The target was an HNH domain-containing protein.

Target sequence: MNEKECRERANEREAGYCALCGLYLPLTLHHRKKRSQGGKWDLTNCVMVCGHGTKGCHGWIENNPNAAEDKGFHVRPWQNPAETPLLYQGRQALLTEEGTVEHVS

Starting nanobody sequence: QVQLVESGGGLVQAGGSLRLSCAASRRRVYMVDRAWFRQAPGKEREFVAKINADDGSTTYGDSVKGRFTISRDNAEYLVYLQMDSLKPEDTAVYYCAAQPIGVTITSPSDIDYWGQGTQVTVSS

The predicted pose of the binder on its target:
Amino acid sequence: MNEKECRERANEREAGYCALCGLYLPLTLHHRKKRSQGGKWDLTNCVMVCGHGTKGCHGWIENNPNAAEDKGFHVRPWQNPAETPLLYQGRQALLTEEGTVEHVS
Amino acid sequence: QVQLVESGGGLVQAGGSLRLSCAASRRRVYMVDRAWFRQAPGKEREFVAKINADDGSTTYGDSVKGRFTISRDNAEYLVYLQMDSLKPEDTAVYYCAAQPIGVTITSPSDIDYWGQGTQVTVSS
């Protein structure tokens, strides 16, 4: 899918609630795997989080790369985002290509 | 939406103690800093205490250090403010607040989430 479609569907999935903290706030798109490393515009890689730059959850993810990776908000170039769990609003989950959140244990 | 609800306010004599509670209406909140502010009549809202979502570290306003303790339960849905050695100048409406981790709580204008407030009155 293209960027516009991905943003629209990721916004629908999060519905105004940050994928990391769960608060209802203005959201910014975050790529779990960087585009320069093969990250795609798709619903397994893109998540909506609050803040921007150095602020909010977006800022925390950018300023804490190792901790963010441990929570699944950074994905290595050799990993598949569809197979890499994240702590979605505090619960471990997989993001699906269809735009759902499947909780795992 | 997320709502914060304070409880535990009331009337207490100087030297006494109260424990305030703050509940979040949504259970799916994570990595959220929690704080207490207060507002006395005719004064601006002032910072009282916060607890960091990541490491649990606490920060206190100078006027309450050593007398107040912020804490949270293991479910992270409740935050408490234990207030000991209360003084008449502690009389105020107490508000709980929430912000995503990575947002500096330095001014009331930077807070996105406020509770309705609970009155604490300390009689001399």

All structures and effects on binding were computed predictions, not measurements.

## Mutant 1: R28N and I101V

With R28N in CDR1 and I101V in CDR3, the nanobody was predicted to bind worse than the starting design, which remained the incumbent. Asn28 kept the arginine's hydrogen bond and packing with target Gln89, and Val101 still lay against target Trp60. The contacts did not explain the loss.

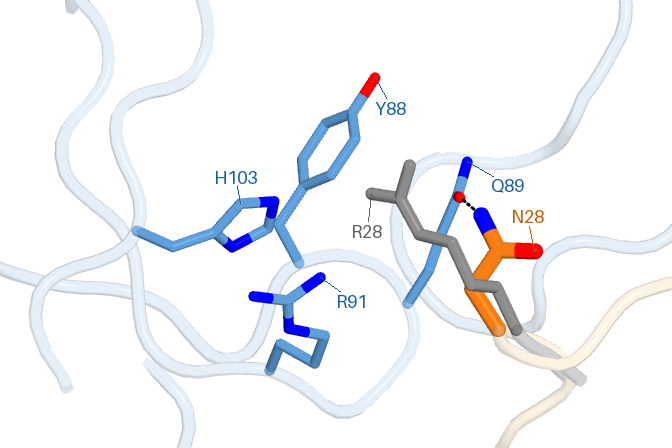
R28N near target Tyr88, Gln89 and Arg91, with the old side chain in gray, the new one in orange and target residues in blue. Dashes in these pictures mark polar contacts in a single prediction; the text counts only contacts that most of the models share.

## Mutant 2: R28N

As far as predicted binding went, R28N alone was detrimental. It removed a positive charge close to target Arg91, which might have seemed helpful. But Asn28, though still hydrogen-bonded to target Gln89, no longer packed against it, suggesting that arginine's reach was worth more here than the repulsion cost.

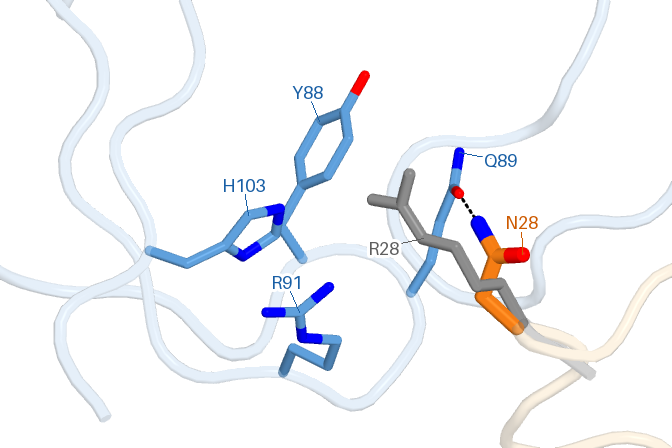
R28N beside target Tyr88, Gln89 and Arg91.

## Mutant 3: I101V

The prediction placed I101V level with the incumbent. Valine is one carbon smaller than isoleucine but still met target Trp60, so that carbon appeared dispensable. This pointed to R28N as the liability in the first mutant. The incumbent kept Ile101.

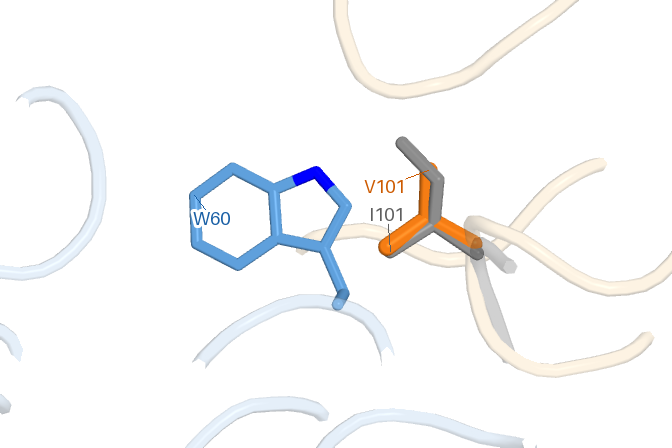
I101V beside target Trp60.

## Mutant 4: V103E

With V103E in CDR3, modelled binding ended up about as before, and the substitution was not kept. Val103 had only grazed target Gly56, whereas glutamate packed against it and hydrogen-bonded to its backbone. The cost of partly desolvating a carboxylate may have cancelled that gain.

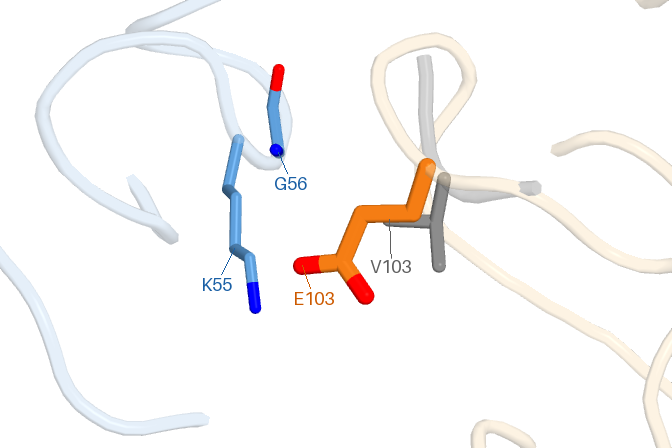
V103E with target Lys55 and Gly56.

## Mutant 5: Q99N

For predicted binding, Q99N in CDR3 was beneficial, and this mutant became the incumbent. Both amides made only glancing contact with target Leu23, and the binder's neighbouring Pro100 lost its packing against target Cys21. The shorter side chain may have suited the loop better, but no new contact accounted for the gain.

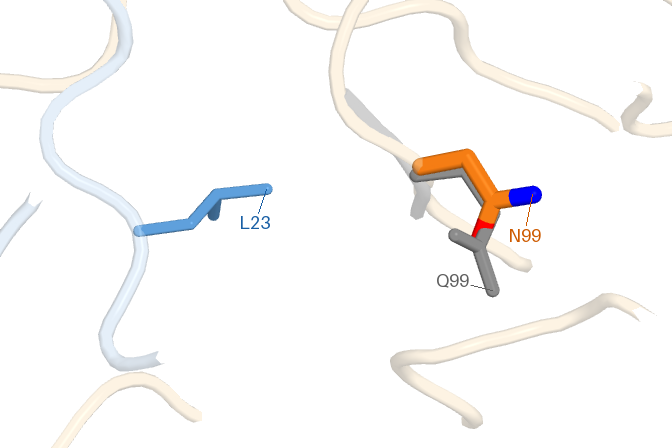
Q99N near target Leu23.

## Mutant 6: N99I and Y113S

The CDR3 pair N99I and Y113S was computed to fall below the incumbent. Ile99 stayed at the fringe of target Leu23. Tyr113 had covered target Leu23 and Leu25 and hydrogen-bonded to the backbone of Tyr24 between them; serine lost the bond and scarcely reached the leucines.

Nearby contacts shifted too. The binder's Gln3 replaced its Val2 against target Leu23 and bonded to the target's Tyr24 backbone, while target Tyr17 exchanged contacts with binder Gln1 and Arg26 for one with Arg27. Losing the aromatic ring seemed the likelier cause, though the two substitutions were not separated.

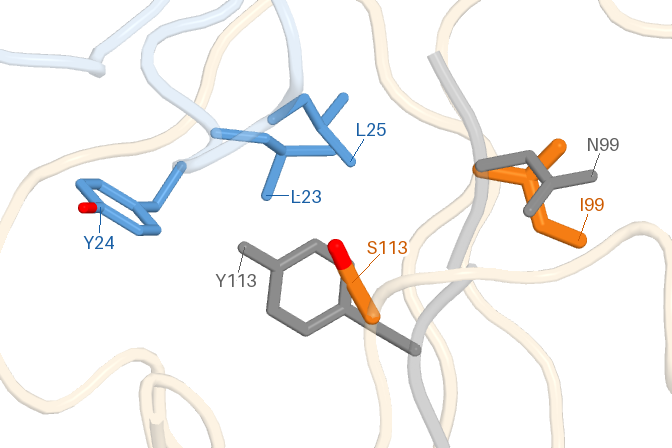
Y113S and N99I with target Leu23, Tyr24 and Leu25.

## Mutant 7: V29M and I101L

As for V29M in CDR1 with I101L in CDR3, the binder was expected to bind worse. Met29, like the valine before it, only brushed the target, and Leu101 lost the packing that isoleucine had made on target Trp60. New contacts from binder Pro100 to target Cys21 and binder Tyr113 to target Tyr24 did not compensate. Position 101 may prefer a beta-branched side chain, since valine was tolerated, but methionine could also have been responsible.

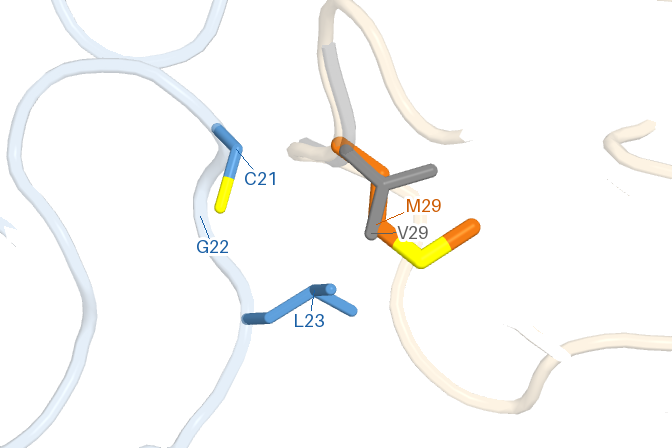
V29M near target Cys21, Gly22 and Leu23.

## Mutant 8: D112N

In terms of modelled binding, D112N in CDR3 was beneficial, and it joined Q99N in the incumbent. Aspartate and asparagine both rested against target Leu25. With shape and contacts nearly unchanged, the plausible explanation was that a neutral amide is easier than a charge to place against a hydrophobic side chain.

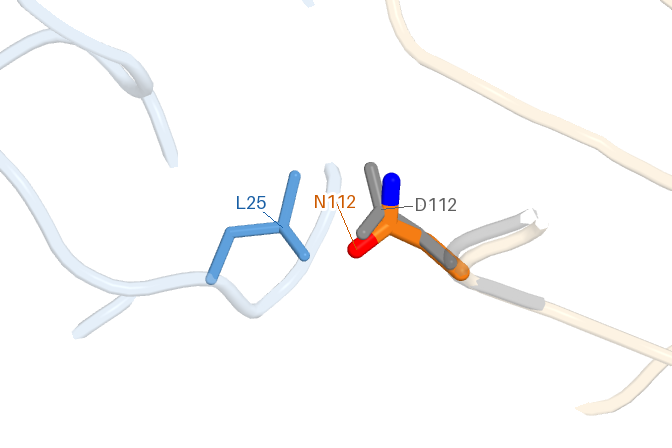
D112N beside target Leu25.

## Mutant 9: R28N

On this updated background, the prediction put R28N below the incumbent. Arg28 had hydrogen-bonded to target Gln89, whereas Asn28 merely skirted target Cys21, Gly22, Gln89 and Arg91. Relief from the like charge of Arg91 again seemed too little to pay for the weaker contact.

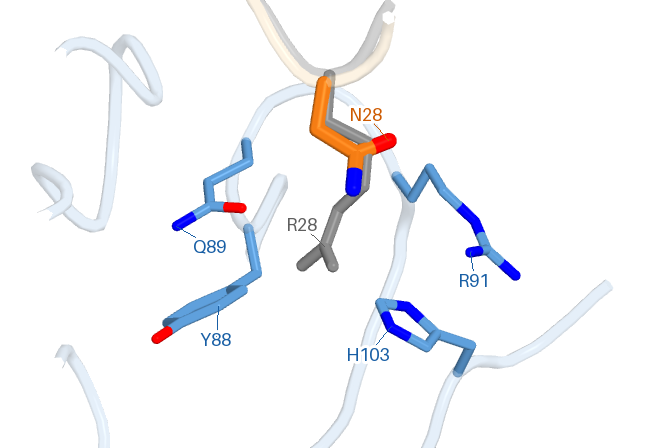
R28N with target Tyr88, Gln89, Arg91 and His103.

## Mutant 10: R28D and Y30F

With R28D and Y30F in CDR1, predicted binding ended up far worse. Asp28 lost the hydrogen bond to target Gln89, and no salt bridge to target Arg91 appeared. Phe30 kept the backbone bond to target Cys21 and the packing on target Leu20, Leu87, Gln89 and Gly90, but without the hydroxyl it neither bonded to nor packed against target Lys71. Binder Arg26 also lost its bond to the backbone of target Gly22. Together these polar losses probably explained the drop, though neither substitution could be singled out.

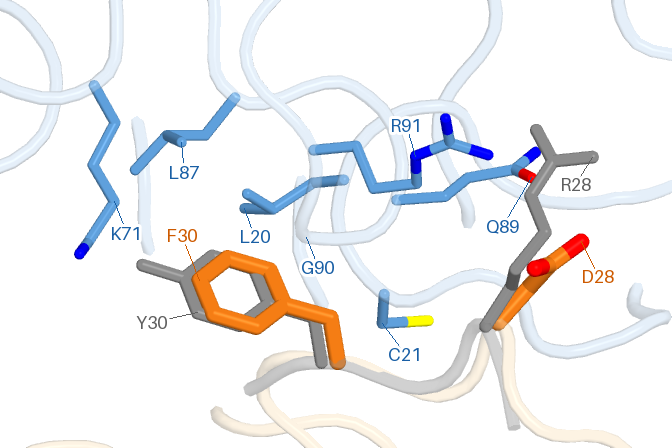
Y30F and R28D among target Leu20, Cys21, Lys71, Leu87, Gln89, Gly90 and Arg91.

## Mutant 11: T104D

As far as computed binding went, T104D in CDR3 was neutral, and it was not carried forward. Neither residue made a lasting contact with the target, so the added charge presumably had little to act on.

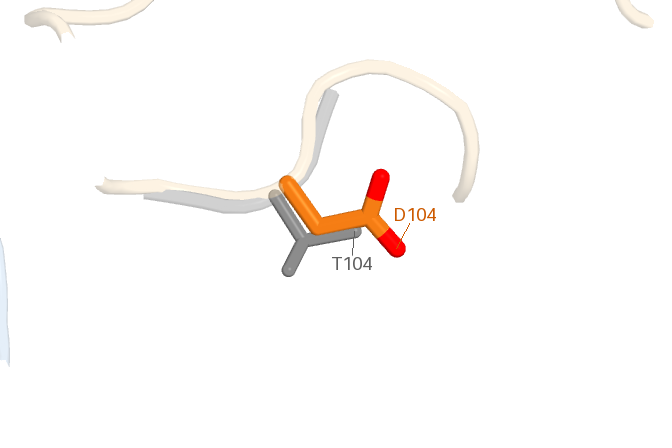
T104D, with no target residue close enough to be drawn.

## Mutant 12: P100V and V103P

The prediction ranked the CDR3 pair P100V and V103P far below the incumbent. Pro100 had sat against target Leu23, Leu25 and Cys50, while Val103 had been peripheral. The mutant could not be placed reliably on the target, leaving no new contacts to interpret. Because proline restricts the backbone, removing one and adding another may have reshaped the loop.

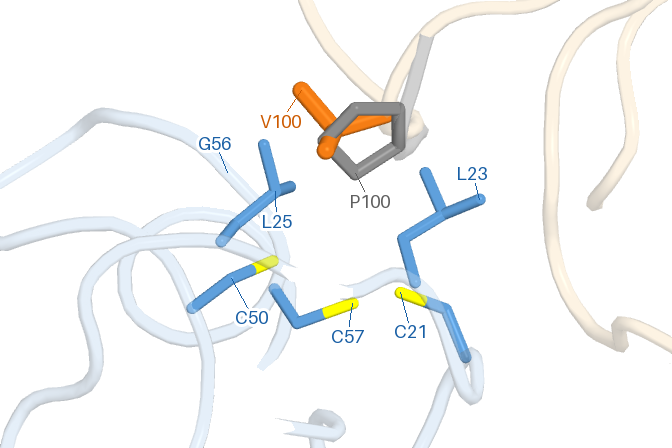
P100V with target Cys21, Leu23, Leu25, Cys50, Gly56 and Cys57.

## Mutant 13: Y30K and P100A

As for Y30K with P100A, the nanobody was predicted to bind far worse, and its position on the target was again uncertain. In CDR1 a flexible, charged chain replaced the ring that had lain against target Leu20 and Leu87. In CDR3, alanine offered less surface and rigidity than proline opposite target Leu23, Leu25 and Cys50. Either change, or both, could have undone the interface.

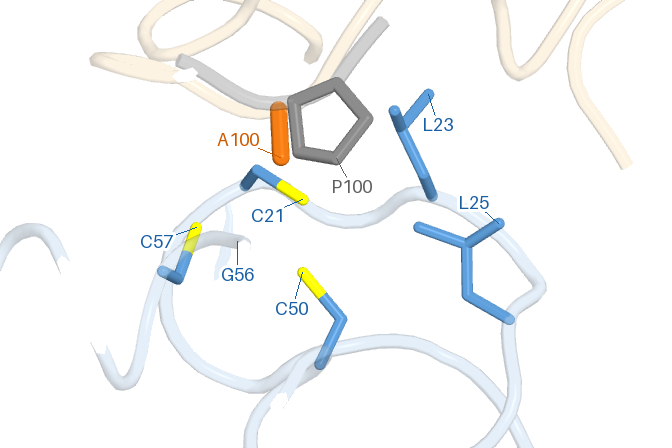
P100A with target Cys21, Leu23, Leu25, Cys50, Gly56 and Cys57.

## Mutant 14: R28N and V29L

For expected binding, R28N with V29L was beneficial, and both CDR1 substitutions entered the incumbent. Asn28 again gave up the hydrogen bond to target Gln89. Leu29, however, packed against target Gly22 and Leu23, which valine had hardly reached, and binder Val32 gained a contact with target Cys21.

R28N alone had been detrimental on the same background, so the gain could be traced to V29L, probably through its longer hydrophobic reach. Whether leucine would have done as well beside Arg28 was not tested.

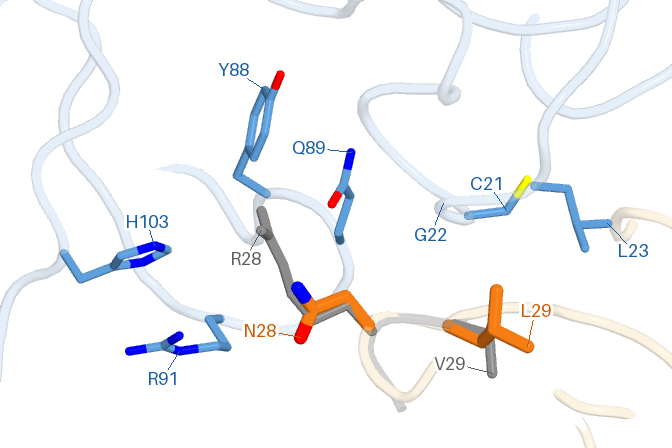
R28N and V29L near target Cys21, Gly22, Leu23, Gln89 and Arg91.

## Mutant 15: Y113E

Modelling placed Y113E far below the incumbent. Glutamate kept neither the tyrosine's packing on target Leu23 and Leu25 nor its hydrogen bond to the target's Tyr24 backbone. A backbone bond between binder Gly102 and target Gly56 also disappeared, and new packing of binder Asn28 on target Gln89 did not make up for it all. A carboxylate seemed a poor cover for two leucines.

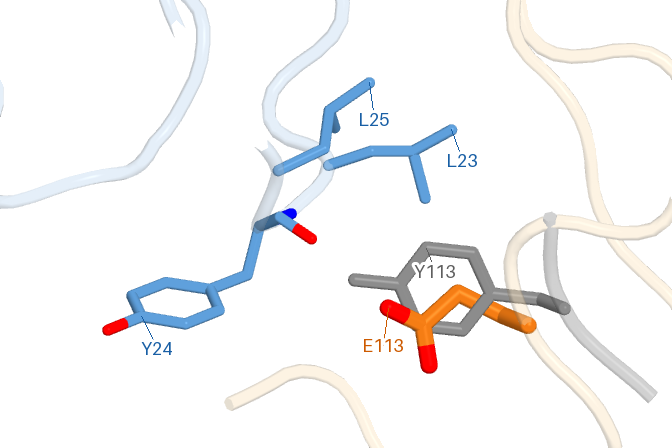
Y113E beside target Leu23, Tyr24 and Leu25.

## Mutant 16: I101V

With I101V on this later background, predicted binding ended up about the same. Val101 retained the contact with target Trp60 and added both packing and a backbone hydrogen bond with target Cys57. The extra contacts brought no evident advantage, and Ile101 stayed.

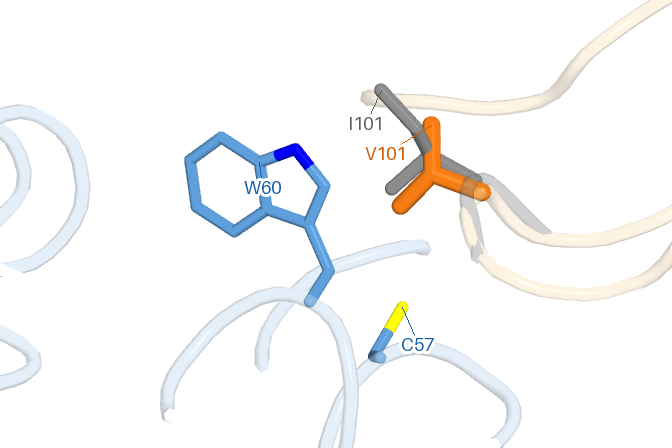
I101V with target Cys57 and Trp60.

## Mutant 17: R26W and M31V

As far as modelled binding went, the CDR1 pair R26W and M31V was strongly detrimental. Arg26 had lain against target Tyr17 and hydrogen-bonded to target Gln89 and the Gly22 backbone; tryptophan traded all of this for packing on target Leu23. Val31 kept the contacts with target Leu20 and Lys71 and added Cys21, but lacked methionine's reach to target Trp60.

Elsewhere, binder Gln1 let go of target Tyr17 and Tyr24, binder Leu29 left target Gly22, and binder Arg27 approached the like-charged target Arg91. These changes apparently outweighed some new packing by binder Asn28 and Pro100, though each substitution's share was unknown.

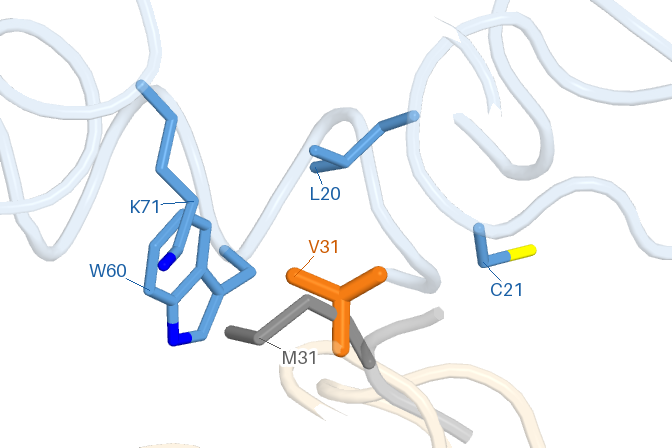
M31V among target Leu20, Cys21, Trp60 and Lys71.

## Mutant 18: Y113K

The prediction put Y113K far below the incumbent. Lysine only skimmed target Tyr24, losing the backbone hydrogen bond and the packing on both flanking leucines. Since either charge fared badly at position 113, the missing tyrosine contacts probably mattered more than the sign of the charge.

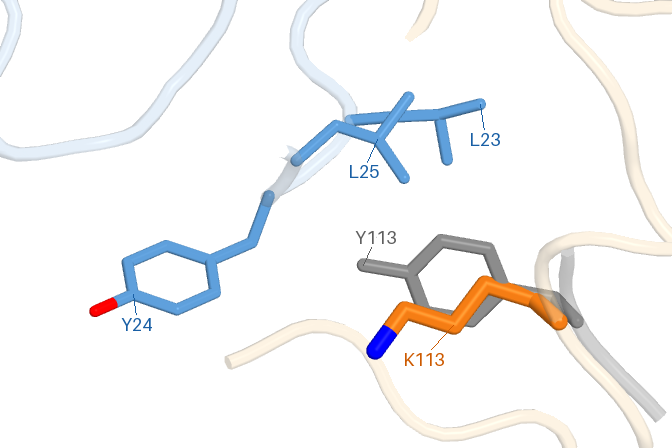
Y113K beside target Leu23, Tyr24 and Leu25.

## The final design

The best design was mutant 14, carrying R28N, V29L, Q99N and D112N. It was predicted to bind far better than the starting nanobody, with a confidently modelled interface.

Final sequence: QVQLVESGGGLVQAGGSLRLSCAASRRNLYMVDRAWFRQAPGKEREFVAKINADDGSTTYGDSVKGRFTISRDNAEYLVYLQMDSLKPEDTAVYYCAANPIGVTITSPSDINYWGQGTQVTVSS

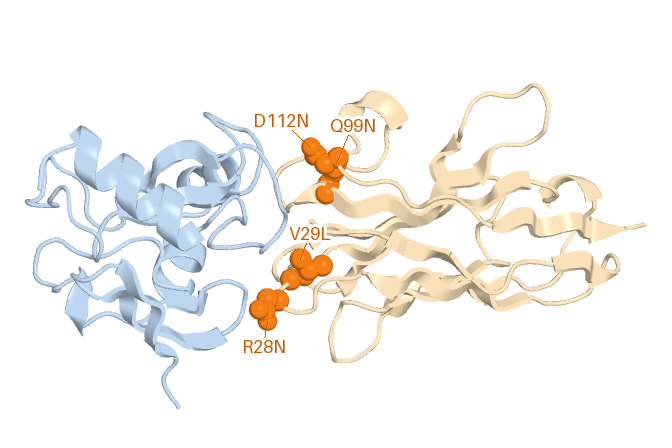
The final complex, with the target in pale blue, the binder in pale orange and side chains that differ from the start as orange spheres.

## What this target wants from a binder

The predictions favored hydrophobic cover for the target loop from Leu20 to Leu25, together with hydrogen bonds to its backbone. In CDR1, that meant leucine at binder position 29 to reach target Gly22 and Leu23, and Tyr30 with its ring against target Leu20 and Leu87 and a hydrogen bond to target Lys71. Binder Arg26 supplied hydrogen bonds, Met31 reached target Trp60, and Pro100 in CDR3 covered target Leu23, Leu25 and Cys50. The case for keeping Arg26, Tyr30, Met31 and Pro100 rested on their contacts and on double mutants only.

The clearest preference was for tyrosine at binder position 113, where it both packed and hydrogen-bonded. The predictions also favored asparagine over aspartate at 112, asparagine over glutamine at 99, and either isoleucine or valine at 101 against target Trp60. Acidic residues at binder positions 103 and 104 were tolerated without benefit.

They disfavored a charge at 113, moving proline within CDR3, stripping CDR1 of its hydrogen bonds, and replacing Arg28 with asparagine without leucine at 29. An added hydrogen bond was not in itself enough to improve predicted binding.